# Side-chain replacements in a minibinder against a Bacteroidota polyketide cyclase family protein

The target is a Bacteroidota protein of the polyketide cyclase / dehydrase and lipid transport family.

Target sequence: MAQFESGVKYVPYSQEQVFNKLSDLSNLESVRDKLADKVQGMEFDSDSLSFTVQGISITLRIIEREPYKCVKFESEKSPVPMNLWIQILPVEAGQAKLKVTIRAEVNMFMKAMVAKPLQDGVDKLAEMLSMIPY

Starting binder sequence: SMMERIMIAVLRLLIPDVEDPAMKRRLKRALASGDPRLMPEALEAYGEEWLPEVEAKNERNSEDRGGEEWRRRVN

All structures and effects on binding described here are computed predictions, not laboratory measurements.

## 1. R65N

R65N changes a binder loop arginine that only grazes target K99. Predicted affinity is about the same, and the starting design remains the parent sequence. N65 hydrogen bonds to target E5 and the S6 backbone and rests against K99, but these polar contacts may only repay the cost of displacing water.

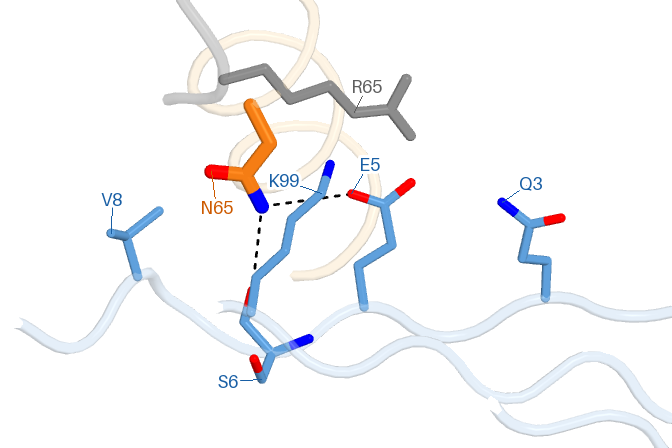
R65N is shown with the old side chain in gray, the new one in orange, and target Q3, E5, S6, V8 and K99 in blue. Here and below, any dashes link polar atoms that lie close in one sampled model; the text counts only contacts that most of the models share.

## 2. V10Y

V10Y replaces a valine in binder helix 1 that lies against target M113. The variant is less likely to bind, by the model, and is set aside. No reliable bound arrangement emerges, so the new contacts are unknown. Tyrosine may be too large for the space valine occupies.

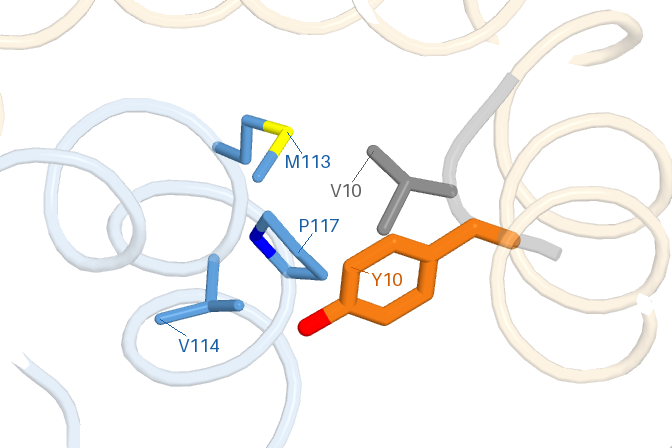
V10Y is shown with target M113, V114 and P117.

## 3. N61Q

N61Q lengthens an amide in binder helix 3 that touches target E5 and hydrogen bonds to its backbone. Predicted affinity holds level, and the parent sequence stays. Q61 touches target G7 instead, while binder N58 and S62 also lose hydrogen bonds to E5, suggesting that this particular network is dispensable.

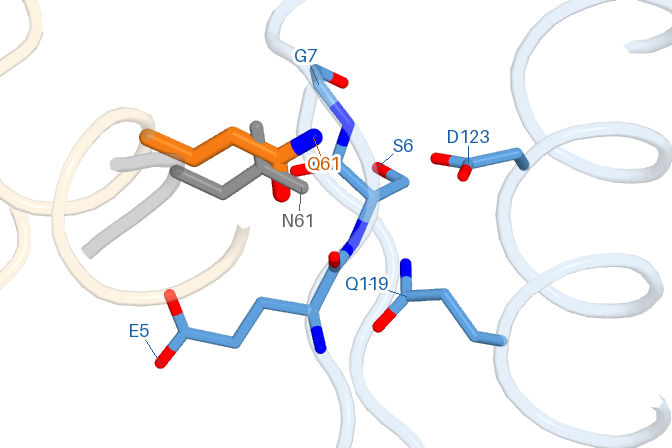
N61Q is shown with target E5, S6, G7, Q119 and D123.

## 4. I6E/P40R/N75F

This variant alters three binder sites. I6 in helix 1 contacts target P79 and M110, P40 in helix 3 brushes target F109, and the backbone of terminal N75 hydrogen bonds to target R103. The combination is expected to reduce affinity and is dropped. The binder cannot be placed with confidence. New charges beside nonpolar target residues are a plausible cause, but no single replacement can be blamed.

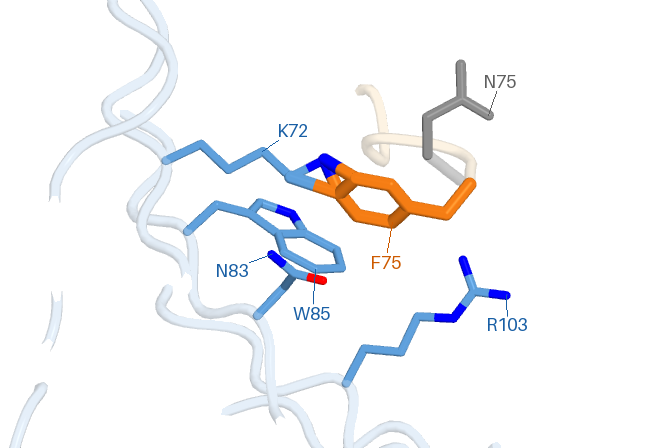
N75F is shown with target K72, N83, W85 and R103.

## 5. L14E

L14E puts an acid in binder helix 1, where leucine leans on target K116. Predicted affinity rises, and the variant becomes the parent sequence. E14 forms a salt bridge with K116 and touches target P117, while binder R72 gains a salt bridge to target E64. Pairing with the lysine probably outweighs repulsion from nearby target D120.

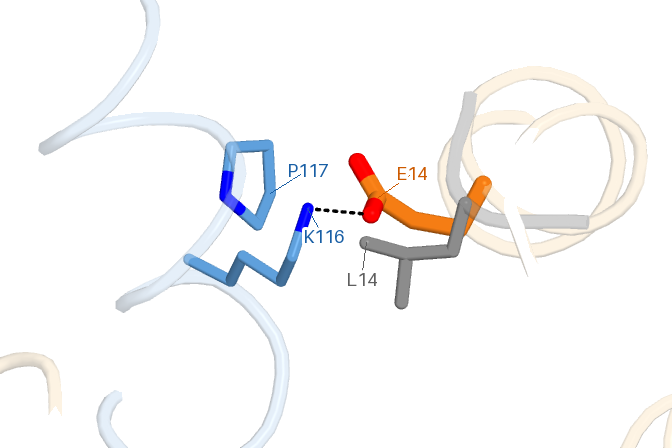
L14E is shown with target K116 and P117.

## 6. I6L/P40A/R73L

Before these replacements, binder I6 contacts target P79 and M110, binder P40 meets target F109, and R73 in binder helix 4 has no consistent partner. By the model, the variant is more likely to bind, and all three replacements enter the parent sequence.

L6 contacts target P79 and M113, A40 stays against F109, and L73 settles onto target K69, Q87 and L89. Binder E44 and V74 also gain contacts, although binder D17 loses a salt bridge to target K38. Added nonpolar packing may explain the gain, but the individual contributions cannot be separated.

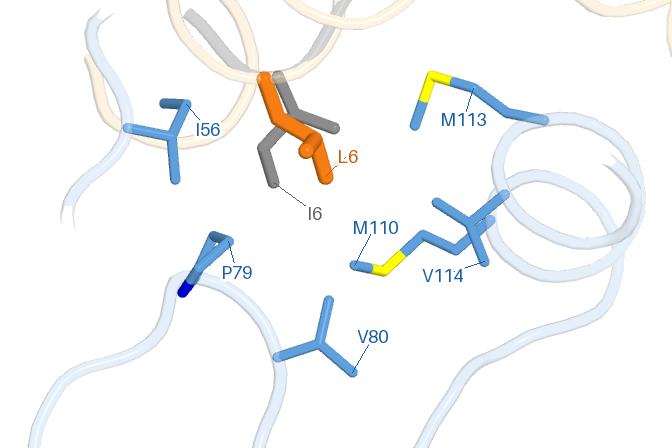
I6L is shown with target I56, P79, V80, M110, M113 and V114.

## 7. W70H

W70H shrinks a ring in binder helix 4 that spans target V8, Q87, L89, K97, L98 and K99. Predicted affinity falls, so tryptophan is retained. H70 loses target V8 and a hydrogen bond from its own backbone to Q87, and binder L73 and V74 lose some packing. The smaller, more polar ring probably fills this site less well.

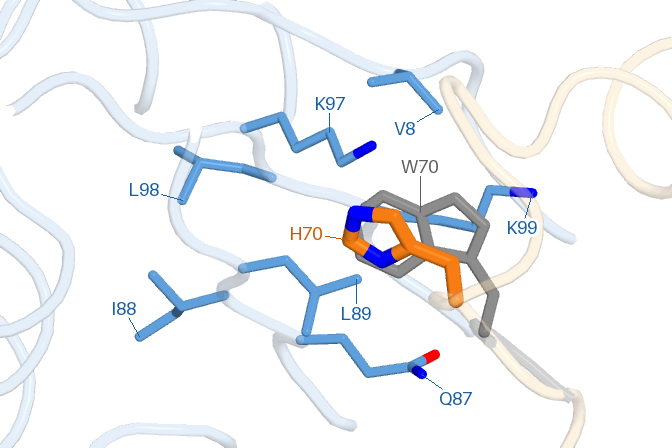
W70H is shown with target V8, Q87, L89, K97, L98 and K99.

## 8. E14K

E14K reverses the charge of the binder glutamate that pairs with target K116, touches P117 and lies near D120. The variant is far less likely to bind, by the model, and is discarded. K14 keeps the P117 contact and bridges to D120, but no longer engages K116. The two salt bridges appear unequal in value, with the target lysine the more useful partner.

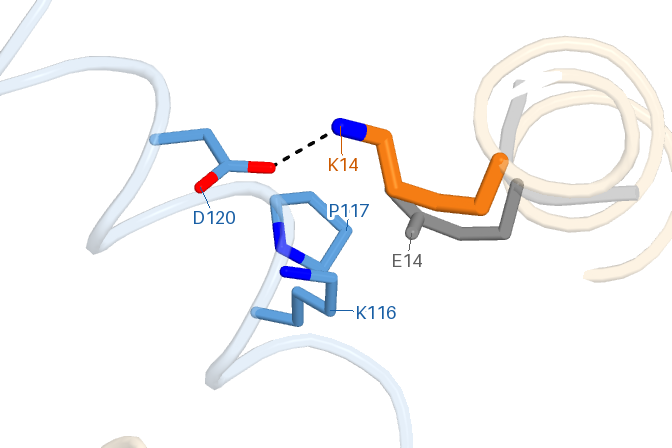
E14K is shown with target K116, P117 and D120.

## 9. R12K

R12K exchanges basic residues in binder helix 1, where arginine rests on target Q54. Expected affinity is essentially unchanged, and the parent sequence keeps R12. Lysine makes the same contact, suggesting that the guanidinium group adds little here.

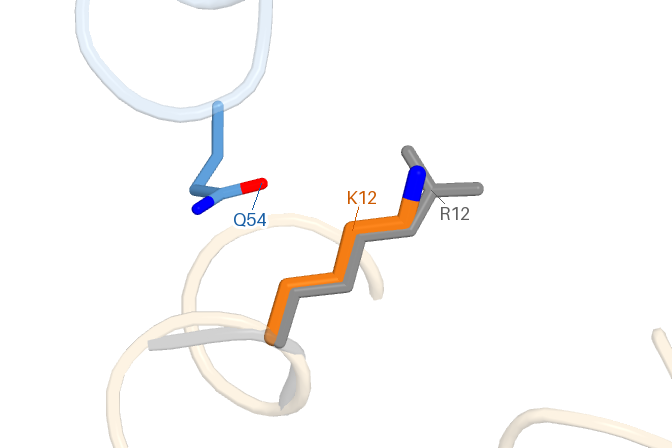
R12K is shown with target Q54.

## 10. N61Y

N61Y introduces a ring where binder N61 hydrogen bonds to the backbone of target E5 and S6 and, through its own backbone, to target K99. The variant is about as likely to bind, by the model, and is not adopted. Y61 loses those bonds and lies along target E5, S6 and G7. Its broader surface, with polar contacts regained by binder D17 and S62, may compensate.

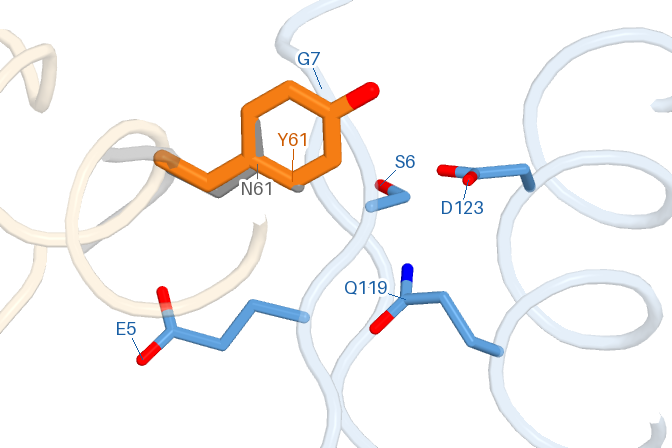
N61Y is shown with target E5, S6, G7, Q119 and D123.

## 11. R65D

R65D reverses the charge of the binder loop arginine, which in the current parent sequence hydrogen bonds to target Y10. The replacement is expected to enhance affinity and is carried forward. D65 lies against target K97 and forms a salt bridge with it. Because neutral asparagine makes no clear difference in variant 1, the benefit probably comes from adding negative charge rather than simply removing arginine.

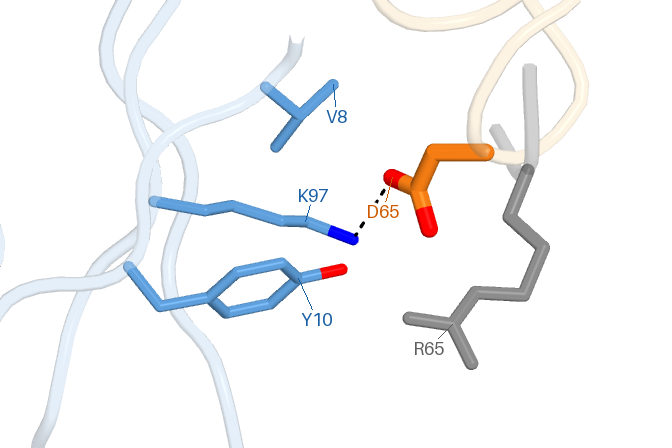
R65D is shown with target V8, Y10 and K97.

## 12. Y46Q

Y46Q removes a ring in binder helix 3 that has only marginal contact with target K116. Predicted affinity hardly moves, and the parent sequence stands. Q46 has no persistent target contact. Binder E14 loses its salt bridge to K116 while binder D17 gains one, so one acid may be standing in for the other.

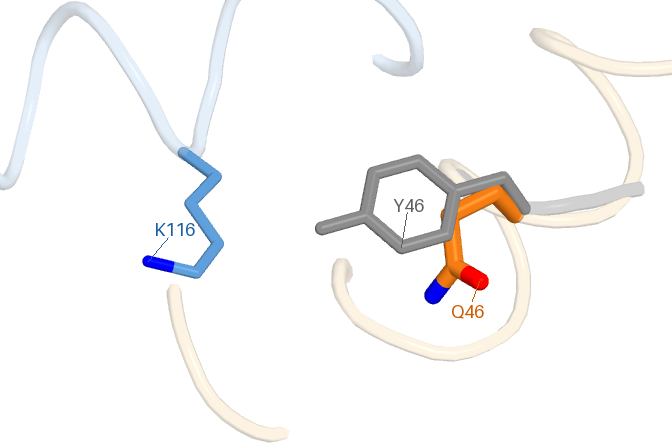
Y46Q is shown with target K116.

## 13. V74E

V74E adds a charge near the binder's C terminus, where valine sits against target W85, Q87 and T101. Predicted affinity falls, and V74 is kept. E74 gives up that packing and approaches the like charge of target E5. Its backbone hydrogen bonds to Q87, but binder W70 loses its own such bond. Lost nonpolar contact and charge repulsion probably both contribute.

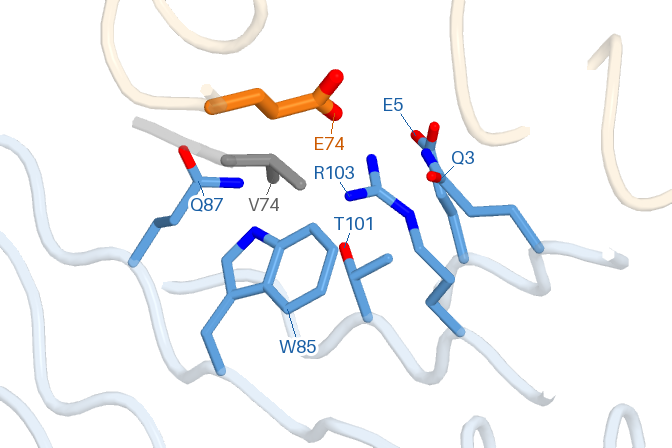
V74E is shown with target E5, W85, Q87 and T101.

## 14. S62H

S62H enlarges a serine in binder helix 3 that lightly contacts target E5 and K99. The replacement is expected to reduce affinity and is not retained. H62 presses against E5 and hydrogen bonds to it, while binder E44 loses contact with target F109. These contacts do not clearly explain the decline.

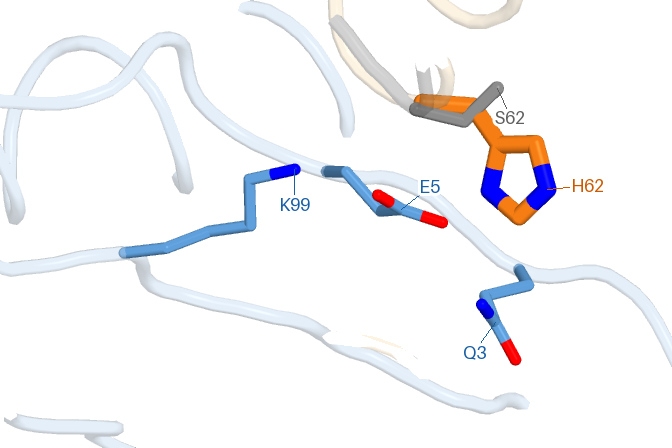
S62H is shown with target Q3, E5 and K99.

## 15. A9V/N61R/W70Y

In the parent sequence, A9 in helix 1 touches target Q54 and I56, N61 engages target E5, S6 and K99, and W70 covers the target strands around V8, L89 and K97. With all three replaced, the design is less likely to bind, by the model, and the parent sequence is unchanged.

V9 keeps the same partners, and R61 adds a salt bridge to target D123. Y70 hydrogen bonds to the K97 backbone but no longer packs against V8, K97 or L98. A cost from the smaller ring would agree with W70H, although this variant does not isolate it.

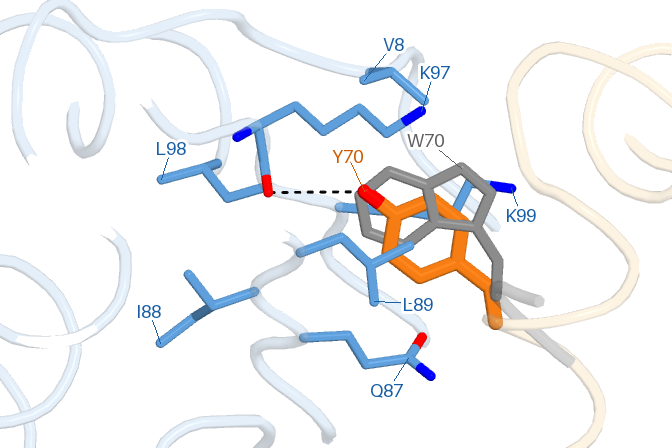
W70Y is shown with target V8, Q87, L89, K97, L98 and K99.

## 16. E14F

E14F substitutes an aromatic ring for the binder acid that contacts target K116 and P117. Predicted affinity falls, and glutamate stays. F14 touches both residues and removes the like-charge pairing with target D120, but cannot form the salt bridge. Together with the leucine and lysine results, this suggests that negative charge matters more here than packing alone.

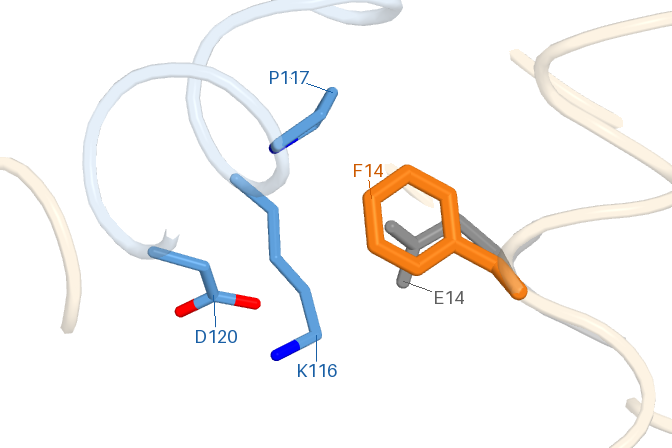
E14F is shown with target K116, P117 and D120.

## 17. A40Y

A40Y places a large ring in binder helix 3, where alanine meets target F109. No clear change in affinity is predicted, and A40 remains. Y40 also touches F109, and binder L13 and W50 gain contacts with target V53 and M113, respectively. The site seems to accommodate bulk without rewarding it.

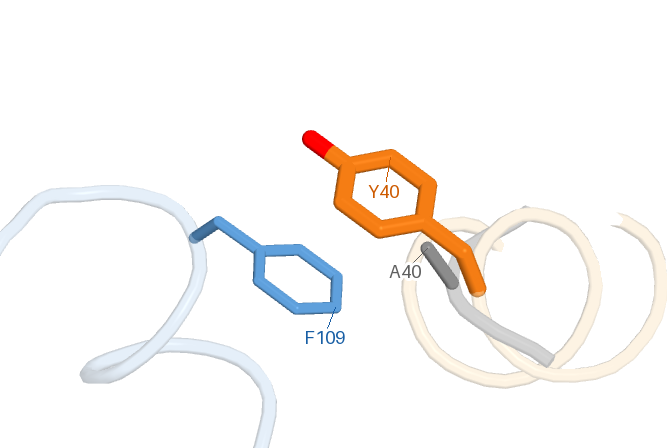
A40Y is shown with target F109.

## Final design and target preferences

The best design is variant 11, which carries I6L/L14E/P40A/R65D/R73L. By the model, it is far more likely to bind than the starting design, and its interface is predicted with confidence.

Final binder sequence: SMMERLMIAVLRLEIPDVEDPAMKRRLKRALASGDPRLMAEALEAYGEEWLPEVEAKNERNSEDDGGEEWRRLVN

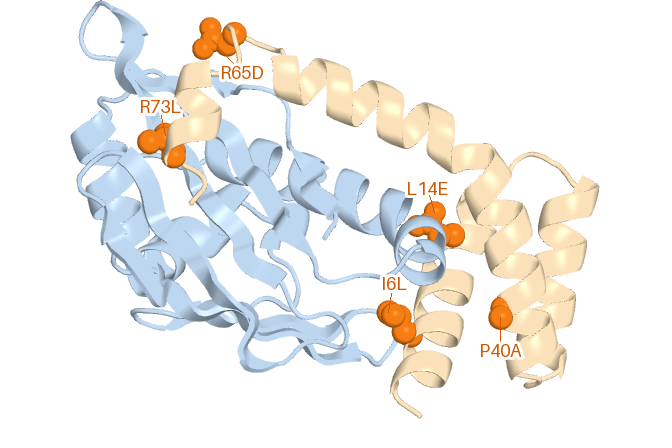
The final complex is shown with the target in pale blue, the binder in pale orange and the side chains that differ from the start as orange spheres.

The predictions favor a binder that covers two target surfaces with nonpolar side chains. Around target P79, M110 and M113, these are binder M2, M3, L6, M7, V10 and L43, with compact valine preferred over tyrosine at position 10. On the target strands bearing V8, W85, Q87 and L89, they are a full-sized tryptophan at binder position 70, valine at 74 and leucine at 73. The replacements giving L6, A40 and L73 are supported only as a group.

The predictions also favor acids at binder positions 14 and 65, facing target K116 and K97. Binder positions 12, 40, 46 and 61 tolerate the single replacements tried, and extra hydrogen bonds to target E5 bring no predicted benefit. The changes to avoid are lysine at binder position 14 above all, followed by a nonpolar residue there, tyrosine at 10, histidine at 62, a smaller ring at 70 and an acid at 74.